Mutating a nanobody against RuvA

The starting design is a 118-residue nanobody that sits against the Holliday junction branch migration subunit RuvA from Bacillota, using all three CDR loops and part of its framework.

Target sequence: MYAYIIGDVKAIYDGEIILENNGIGYRIFSSLSTISEINTYETYKIYTEYIQRDDGVYLYGFSSEEELEFFKKLTKVSSIGPKAAISLLSTLSVNDLKYSIYNNDLDNLTKAPGIGKKSAGRIILELKDKIDLDFTTPDEKTIENPSMDKDFAVEALVNLGYVKNEVEKVINKMDYNNLQLEEIIKLAMKTLENKR

Starting nanobody: ELQLVESGGGLVQAGGSLTVSCAASGRISGIDILGWSRQAPGKERELVAVIFRDGDIMYADTVKGRFTISRDNAKNTLYLQMNSLKPEDTAMYYCAAVELRGPVNIYWGQGTQVTVSG

A model of the two together, with the target as the first chain:
């Protein structure tokens, strides 16, 4: 039984990672949360759970121990299989899942495809006493504001070591209304480094 | 929350090579920007290199072609390979991690000294 596998990501398909270790390509089923952190041709440590079913043997894996442990808890709930557990972890973070279970928030749980009210109720019933609640409360909502994105981009770039006046000149010329903050920062850096 | 610890600094002769490392206390694969900055005595901190979550890399012009940034997501470690070192590269080198989800959070290490003699 593999606790984790360290290897190179050779391919990513819908819901699965091909992780190569010493000439062996492991087919690992995972959440969108994990897959969003994975790039091909980079090395990762993937925490795994081996599950035998009637139609075969499956390897499930995640980028964090916390996500794997919650996957295991979810699959122990009656009528919740690995597919449903992946759906939940792909839709909600582990912290959001814990918070939803603690507060009996069926509506939030049913946002996951394939999770109805009956399944959500069973998840809450069976896991409520098994949730570790020593995490912080949910963060305050961040209000989307294009002028705040500009200020955040300037803050990040100045802290990374760019000169504030030069950063502000570049940022003030950008059309950032359709760009996420990461994209704004990336374009600004390209401009700041492209003197000619 | 996220702790960054640099290591591998030291004294090296001009033209030499050195690799500095940054160990993170948590998972780096979810961090939006990882990077290195440096500060020479009496000067402002300046960017050296960054690697974005999607793998895009950018270098300051002063180090381009000589320095290589890389990461090991399995070991939660960021590296800077420095080749063809010049006395001008003498500085305290700082590891940085930037989270861009919600408010911008920036984590810094305490730095590692690189001194290039000759």
């Amino acid at each position: 039984m593999y606790a984790y596998i360290i290897g190179d990501v050779k391919a990513i398909y819908d819901g699965e990672i091909i992780l190569e270790n010493n000439g062996i390509g492991y087919r690992i089923f995972s959440s969108l949360s994990t897959i969003s952190e994975i790039n091909t041709y980079e090395t990762y440590k993937i925490y795994t759970e081996y599950i035998q079913r009637d139609d075969g043997v499956y390897l499930y894996g995640f980028s964090s121990e916390e996500e794997l442990e919650f996957f295991k808890k979810l699959t122990k709930v009656s009528s919740i299989g690995p597919k449903a557990a992946i759906s939940l972890l792909s839709t909600l973070s582990v912290n959001d899942l814990k918070y939803s279970i603690y507060n009996n928030d069926l509506d939030n749980l049913t946002k996951a495809p394939g999770i109805g009210k009956k399944s959500a109720g069973r998840i809450i019933l069976e896991l409520k006493d098994k949730i570790d609640l020593d995490f912080t409360t949910p963060d305050e909502k961040t209000i989307e504001n294009p002028s705040m994105d500009k200020d955040f981009a300037v803050e990040a770039l100045v802290n990374l070591g760019y000169v504030k006046n030069e950063v502000e000149k570049v940022i003030n010329k950008m059309d950032y209304n359709n760009l996420q903050l990461e994209e704004i920062i990336k374009l600004a850096m390209k401009t700041l480094e492209n003197k000619r | 929350e996220l702790q960054l610890v640099e290591s591998g600094g030291g004294l090296v002769q001009a033209g030499g090579s050195l690799t500095v490392s940054c160990a993170a206390s948590g998972r780096i694969s979810g961090i939006d920007i990882l990077g290195w900055s440096r500060q020479a005595p009496g000067k402002e901190r300046e960017l050296v290199a960054v690697i974005f979550r999607d793998g895009d890399i950018m270098y300051a012009d002063t180090v381009k072609g000589r320095f290589t940034i890389s990461r090991d997501n399995a070991k939660n470690t960021l590296y800077l390979q420095m080749n063809s070192l010049k006395p001008e590269d003498t500085a305290m080198y700082y590891c940085a991690a930037v989270e861009l989800r919600g408010p911008v959070n920036i984590y810094w290490g305490q730095g590692t000294q690189v001194t290039v003699s000759g």

Numbering runs sequentially along each chain. The binder's Ile33, Val50, Phe52, Met58 and Leu100 cover a target helix bearing Ile185, Lys186 and Met189. Its Val104, Ile106 and Trp108 meet another helix at Phe152, Asn159 and Leu160, while its Arg27 and Arg71 form salt bridges with target Glu37 and Glu42. All structures and binding effects here come from calculation, not experiment.

Q: The binder's Ile33, in CDR1, rests against target Ile185. What does valine in place of Ile33 do?

A: The predicted effect is negative. The variant has no reliable modelled pose, so we can only infer that the shorter side chain fills this hydrophobic contact less well.

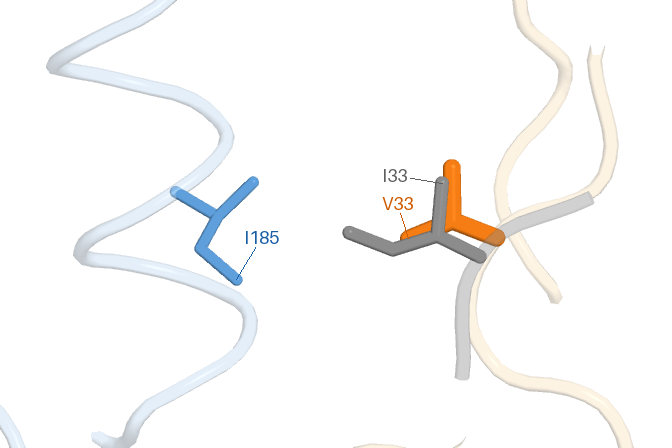
Valine (orange) in place of Ile33 (gray), with target Ile185 (blue). The close-ups each come from a single predicted structure, whose polar contacts are dashed; the discussion ignores those that don't recur across predictions.

Q: In CDR2, Asp54 and Asp56 both form salt bridges with target Lys186, and Asp54 lies near the like charge of target Glu182. What about histidine in place of Asp54 and tyrosine in place of Asp56?

A: The calculation disfavors the pair and cannot place the variant with confidence. Giving up both charge partners of Lys186 is a plausible cause, though the two mutations cannot be judged separately.

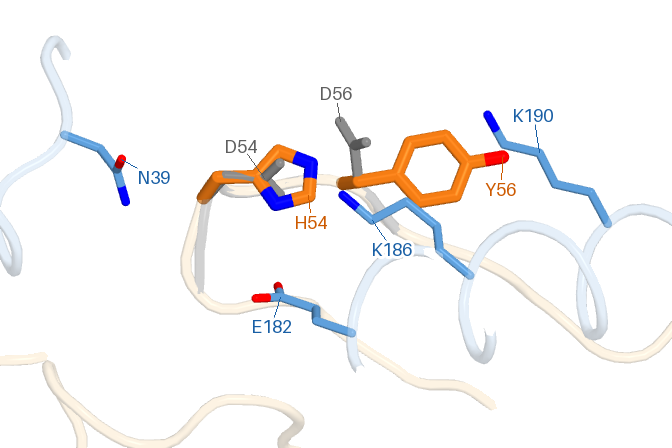
Histidine and tyrosine in place of Asp54 and Asp56, overlaid on the earlier pose, with target Glu182, Lys186 and Lys190.

Q: Gly102 in CDR3 only grazes target Thr142 and Phe152. How does lysine in place of Gly102 fare?

A: Predicted affinity is higher, and this becomes the best design so far. The lysine lies against target Met148 and Phe152, although binder Asn73 loses its hydrogen bond to target Tyr44. The long side chain probably supplies packing that glycine cannot.

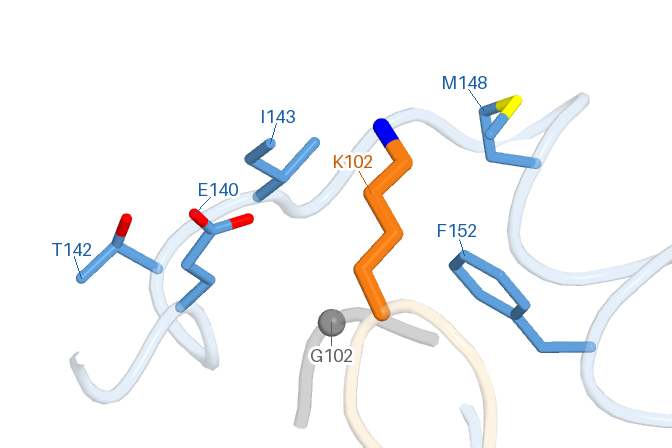
Lysine in place of Gly102, with target Glu140, Thr142, Met148 and Phe152.

Q: Glu99 in CDR3 has no lasting contact with the target. What follows from phenylalanine in place of Glu99?

A: Predicted affinity is about the same, so the mutation is not kept here. The ring finds no steady partner either, which may explain the indifference.

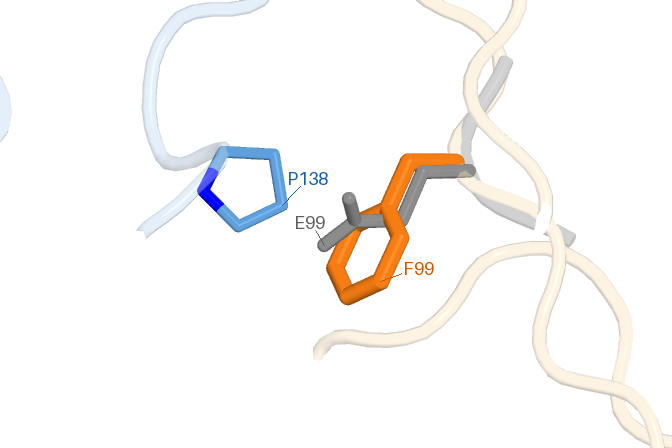
Phenylalanine in place of Glu99, with target Pro138.

Q: Pro103 in CDR3 brushes target Phe152 and Glu155. What if glycine in place of Pro103 accompanies phenylalanine in place of Glu99?

A: The modelled interface improves, and both mutations carry forward. Since Phe99 alone changes little, the glycine appears to matter, by itself or in combination. The contacts do not explain why: Gly103 hardly reaches target Phe152, Phe99 still has no partner, and some contacts vanish, including that of binder Lys102 with Phe152. Perhaps a more flexible loop settles more easily.

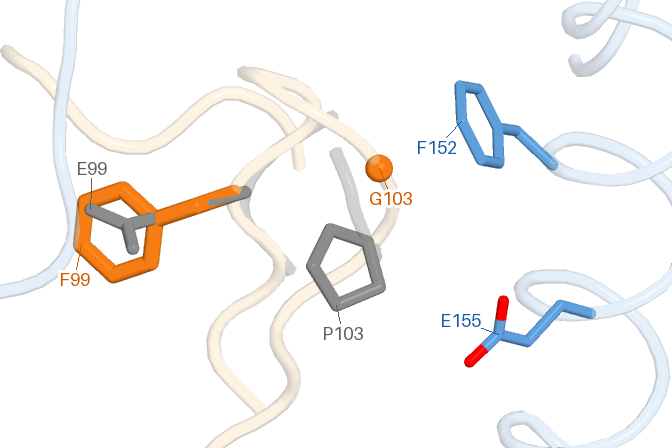
Glycine in place of Pro103 and phenylalanine in place of Glu99, with target Phe152 and Glu155.

Q: Met58 in CDR2 lies across target Lys186, Met189 and Lys190. What happens with valine in place of Met58?

A: The calculation favors it, making this the best design so far. Valine keeps the contacts with Met189 and Lys190 but not Lys186, and binder Leu47 stops packing against target Leu160. Added contact is not the explanation, but a compact, branched side chain may cost less to hold in position.

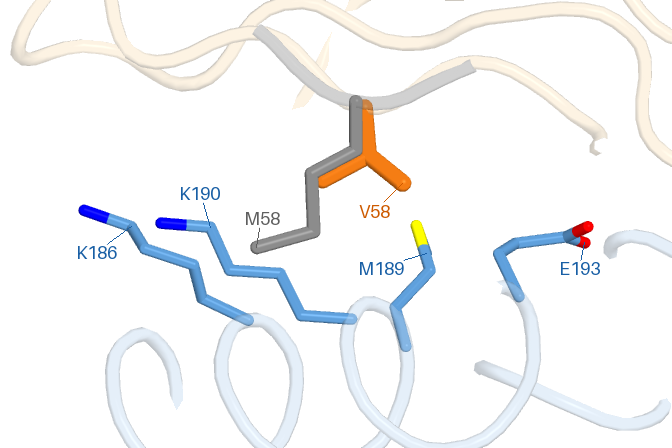
Valine in place of Met58, with target Lys186, Met189 and Lys190.

Q: The binder's Phe99 makes no steady contact with the target. What does isoleucine in place of Phe99 do?

A: The predicted effect is neutral, and Phe99 stays. Isoleucine is just as unengaged, suggesting that this position contributes little directly.

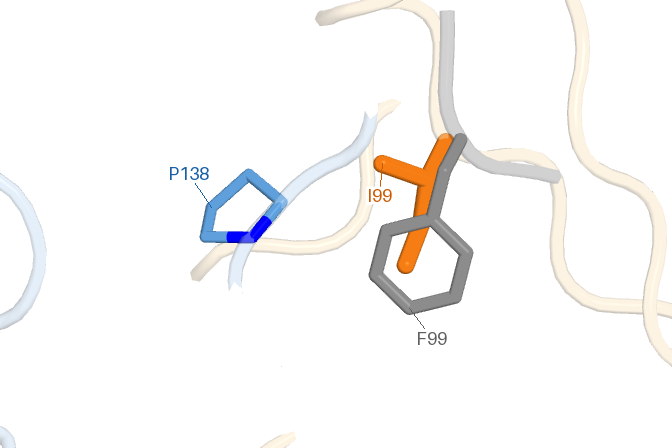
Isoleucine in place of Phe99, with target Pro138.

Q: Arg53 in CDR2 makes a backbone hydrogen bond to target Asn39. How does tyrosine in place of Arg53 fare?

A: Predicted affinity is lower. The pose shifts, with the tyrosine engaging target Thr136, Pro138 and Glu182 and nearby binder residues reaching target Asp134 and Phe135. Meanwhile, binder Arg27 and Ser29 lose their hold on target Glu37, Ser64 and Tyr44, a loss the new contacts apparently fail to repay.

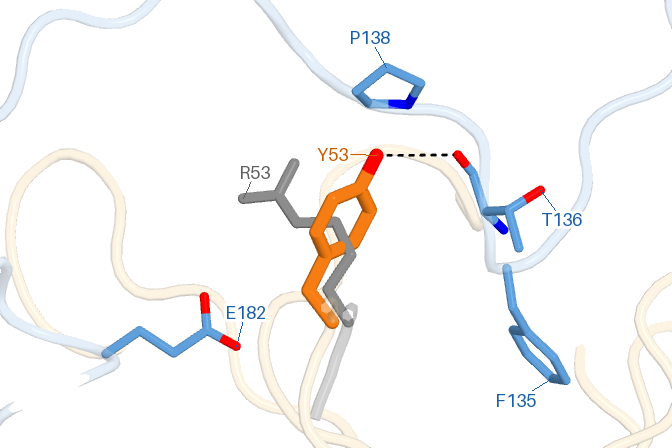
Tyrosine in place of Arg53, with target Phe135, Thr136, Pro138 and Glu182.

Q: Val50 in CDR2 sits against target Met189. What about asparagine in place of Val50?

A: The modelled interface deteriorates. Asparagine still touches Met189, but a polar amide probably suits that hydrophobic neighbor poorly. Target Leu160 gains a contact with binder Val98 and loses its backbone hydrogen bond with binder Leu47.

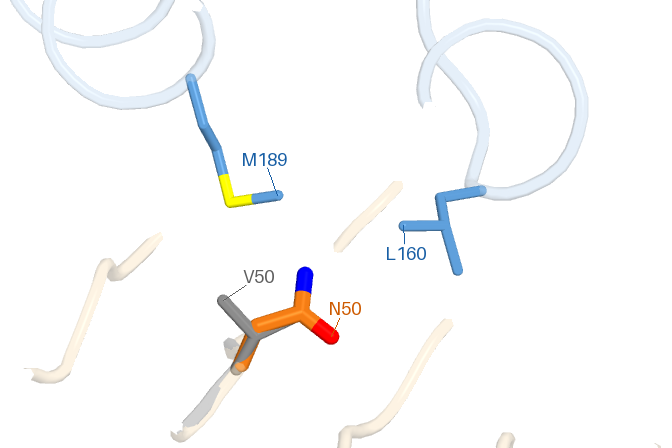
Asparagine in place of Val50, with target Leu160 and Met189.

Q: In CDR3, Arg101 skims target Glu140 and Ile106 rests on target Asn159. What comes of alanine in place of Arg101 with tyrosine in place of Ile106?

A: Predicted affinity is much lower. Ala101 has no steady contact, while Tyr106 hydrogen bonds to target Asn159 and the backbone of Glu155 and Ala156. However, the pose shifts and the contacts of binder Arg27 and Ser29 are lost. The bulky ring may force that movement, though either mutation could contribute.

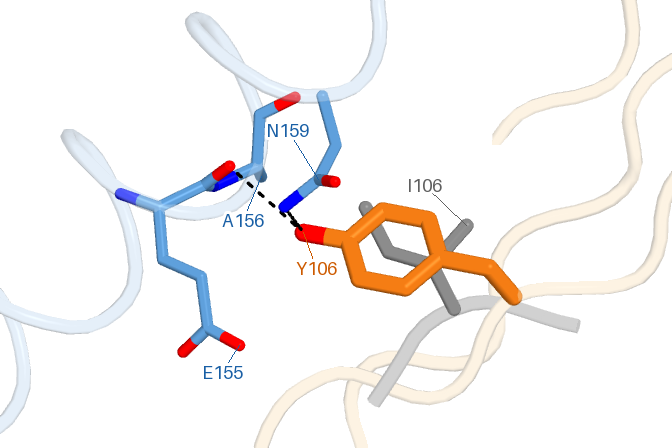
Tyrosine in place of Ile106, with target Glu155, Ala156 and Asn159.

Q: Ala96, at the base of CDR3, just reaches target Leu160. What does tryptophan in place of Ala96 do?

A: The calculation strongly disfavors it. Tryptophan does press against Leu160, but the nanobody moves, again breaking the contacts of its Arg27 and Ser29. There seems to be too little room for so large a ring in the original pose.

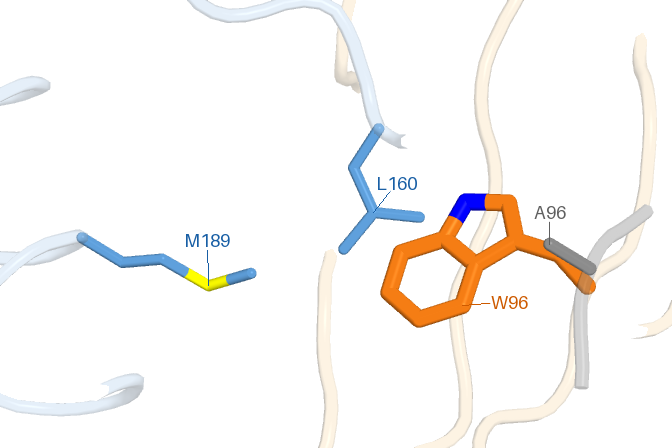
Tryptophan in place of Ala96, with target Leu160 and Met189.

Q: Gly103 in CDR3 lightly touches target Phe152. What happens with arginine in place of Gly103?

A: The predicted effect is negative. Arginine only grazes target Asp139 and Phe152, and binder Leu47 loses contact with target Met189. Glycine's advantage over both proline and arginine suggests that backbone freedom matters here.

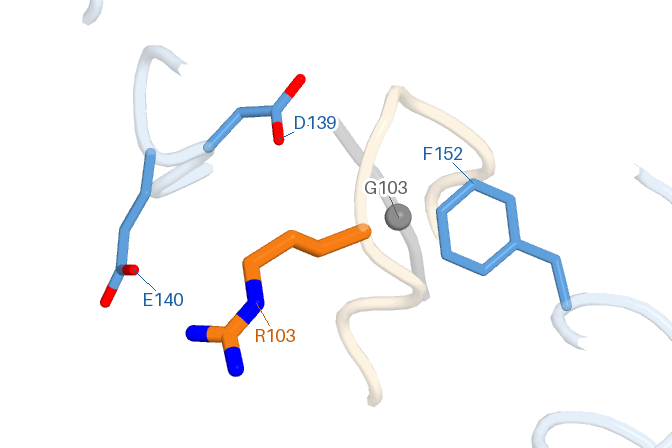
Arginine in place of Gly103, with target Asp139, Glu140 and Phe152.

Q: Asp32 in CDR1 sits near the like charge of target Glu182, and binder Val50 meets target Met189. How does arginine in place of Asp32 fare alongside threonine in place of Val50?

A: The modelled interface deteriorates. Arg32 forms a salt bridge with Glu182, Thr50 still meets Met189, and packing around target Leu160 increases. Yet binder Phe52 loses contact with target Glu182 and Ile185, and binder Leu47 loses its backbone bond to Leu160. Polarity at position 50 may again be costly, but the arginine could also be responsible.

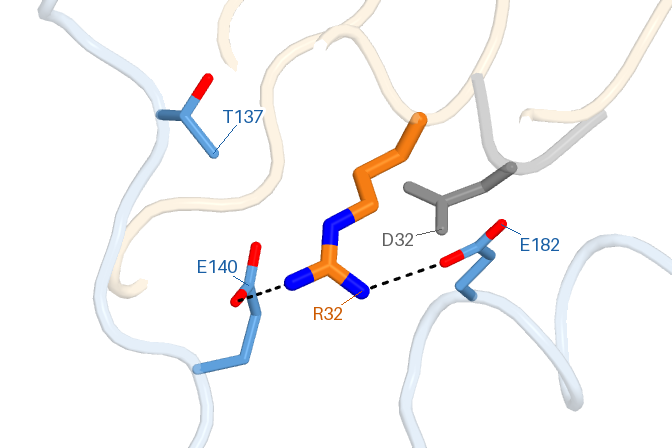
Arginine in place of Asp32, with target Thr137, Glu140 and Glu182.

Q: In CDR3, Leu100 nestles against target Leu181, Glu182 and Ile185, while Arg101 brushes target Glu140. What about tryptophan in place of Leu100 and tyrosine in place of Arg101?

A: This variant is disfavored by the calculation. Trp100 keeps Leu181 and Ile185 but loses Glu182, Tyr101 has no lasting partner, and binder Leu47 leaves target Met189. Leucine may fit the helix better, though neither mutation is tested alone.

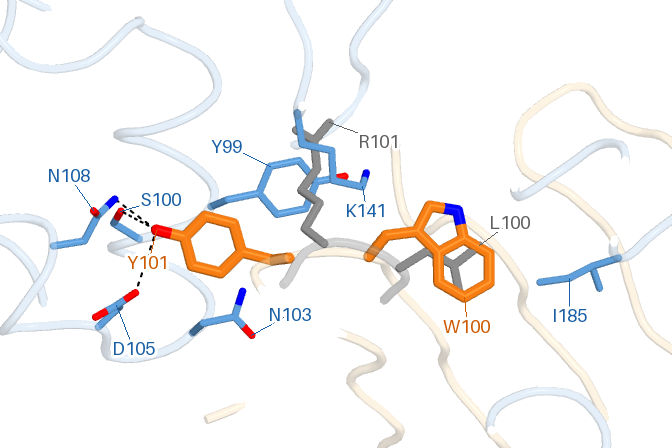
Tryptophan and tyrosine in place of binder Leu100 and Arg101, with target residues including Lys141 and Ile185.

Q: Val104 in CDR3 lies against target Phe152 and Ala156. What follows from asparagine in place of Val104?

A: The predicted effect is strongly negative. Asn104 touches target Phe152 and Glu155 and makes hydrogen bonds to Asn159 and the Phe152 backbone, but it leaves Ala156, and binder Arg27 and Leu47 also lose contacts. The new bonds probably cannot offset burying an amide on a hydrophobic patch.

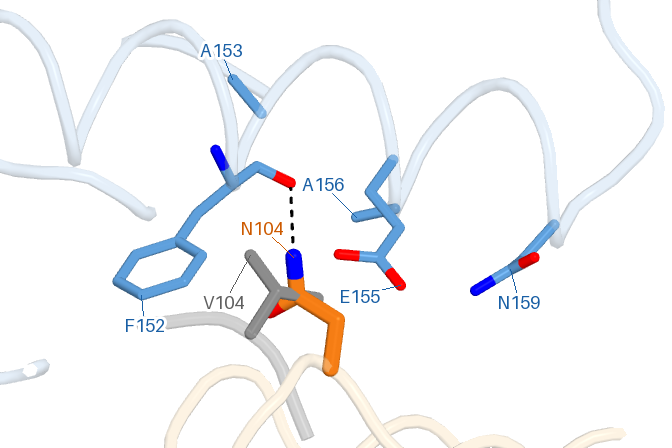
Asparagine in place of Val104, with target Phe152, Glu155, Ala156 and Asn159.

The best design overall carries valine in place of Met58, phenylalanine in place of Glu99, lysine in place of Gly102 and glycine in place of Pro103. Its predicted affinity is much higher than that of the start, with moderate confidence in the modelled interface.

Final nanobody: ELQLVESGGGLVQAGGSLTVSCAASGRISGIDILGWSRQAPGKERELVAVIFRDGDIVYADTVKGRFTISRDNAKNTLYLQMNSLKPEDTAMYYCAAVFLRKGVNIYWGQGTQVTVSG

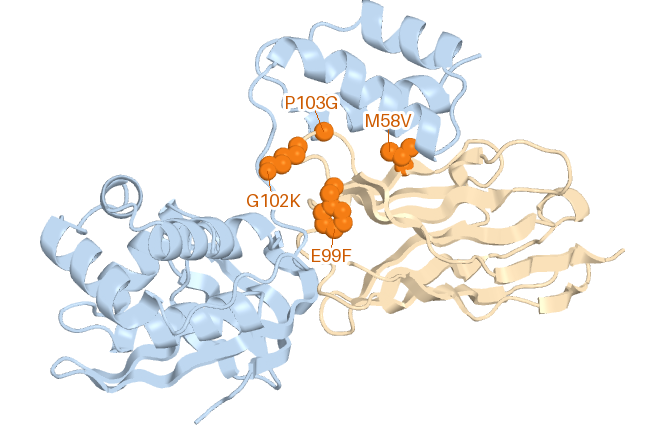
The final complex, with the target pale blue, the binder pale orange and the side chains that differ from the start as orange spheres.

For this target, the predictions favor hydrophobic side chains fitted to two helices. The binder's Ile33, Val50, Phe52, Val58 and Leu100 cover the surface around target Ile185 and Met189, while its Val104, Ile106 and Trp108 follow the helix from target Phe152 to Leu160. Complementary charges border this core, with binder Asp54 and Asp56 at target Lys186, and binder Arg27 and Arg71 at target Glu37 and Glu42. In CDR3 they favor a small residue at 96, glycine at 103 and lysine at 102, which finally rests against target Glu140; position 99 is tolerant.

The predictions disfavor polar replacements at binder positions 50 and 104, shortening Ile33, and replacing Asp54 and Asp56 together. They also disfavor the variants with large rings at 53, 96 or 106, which gain local contacts but shift the nanobody and break the hold of its Arg27 and Ser29.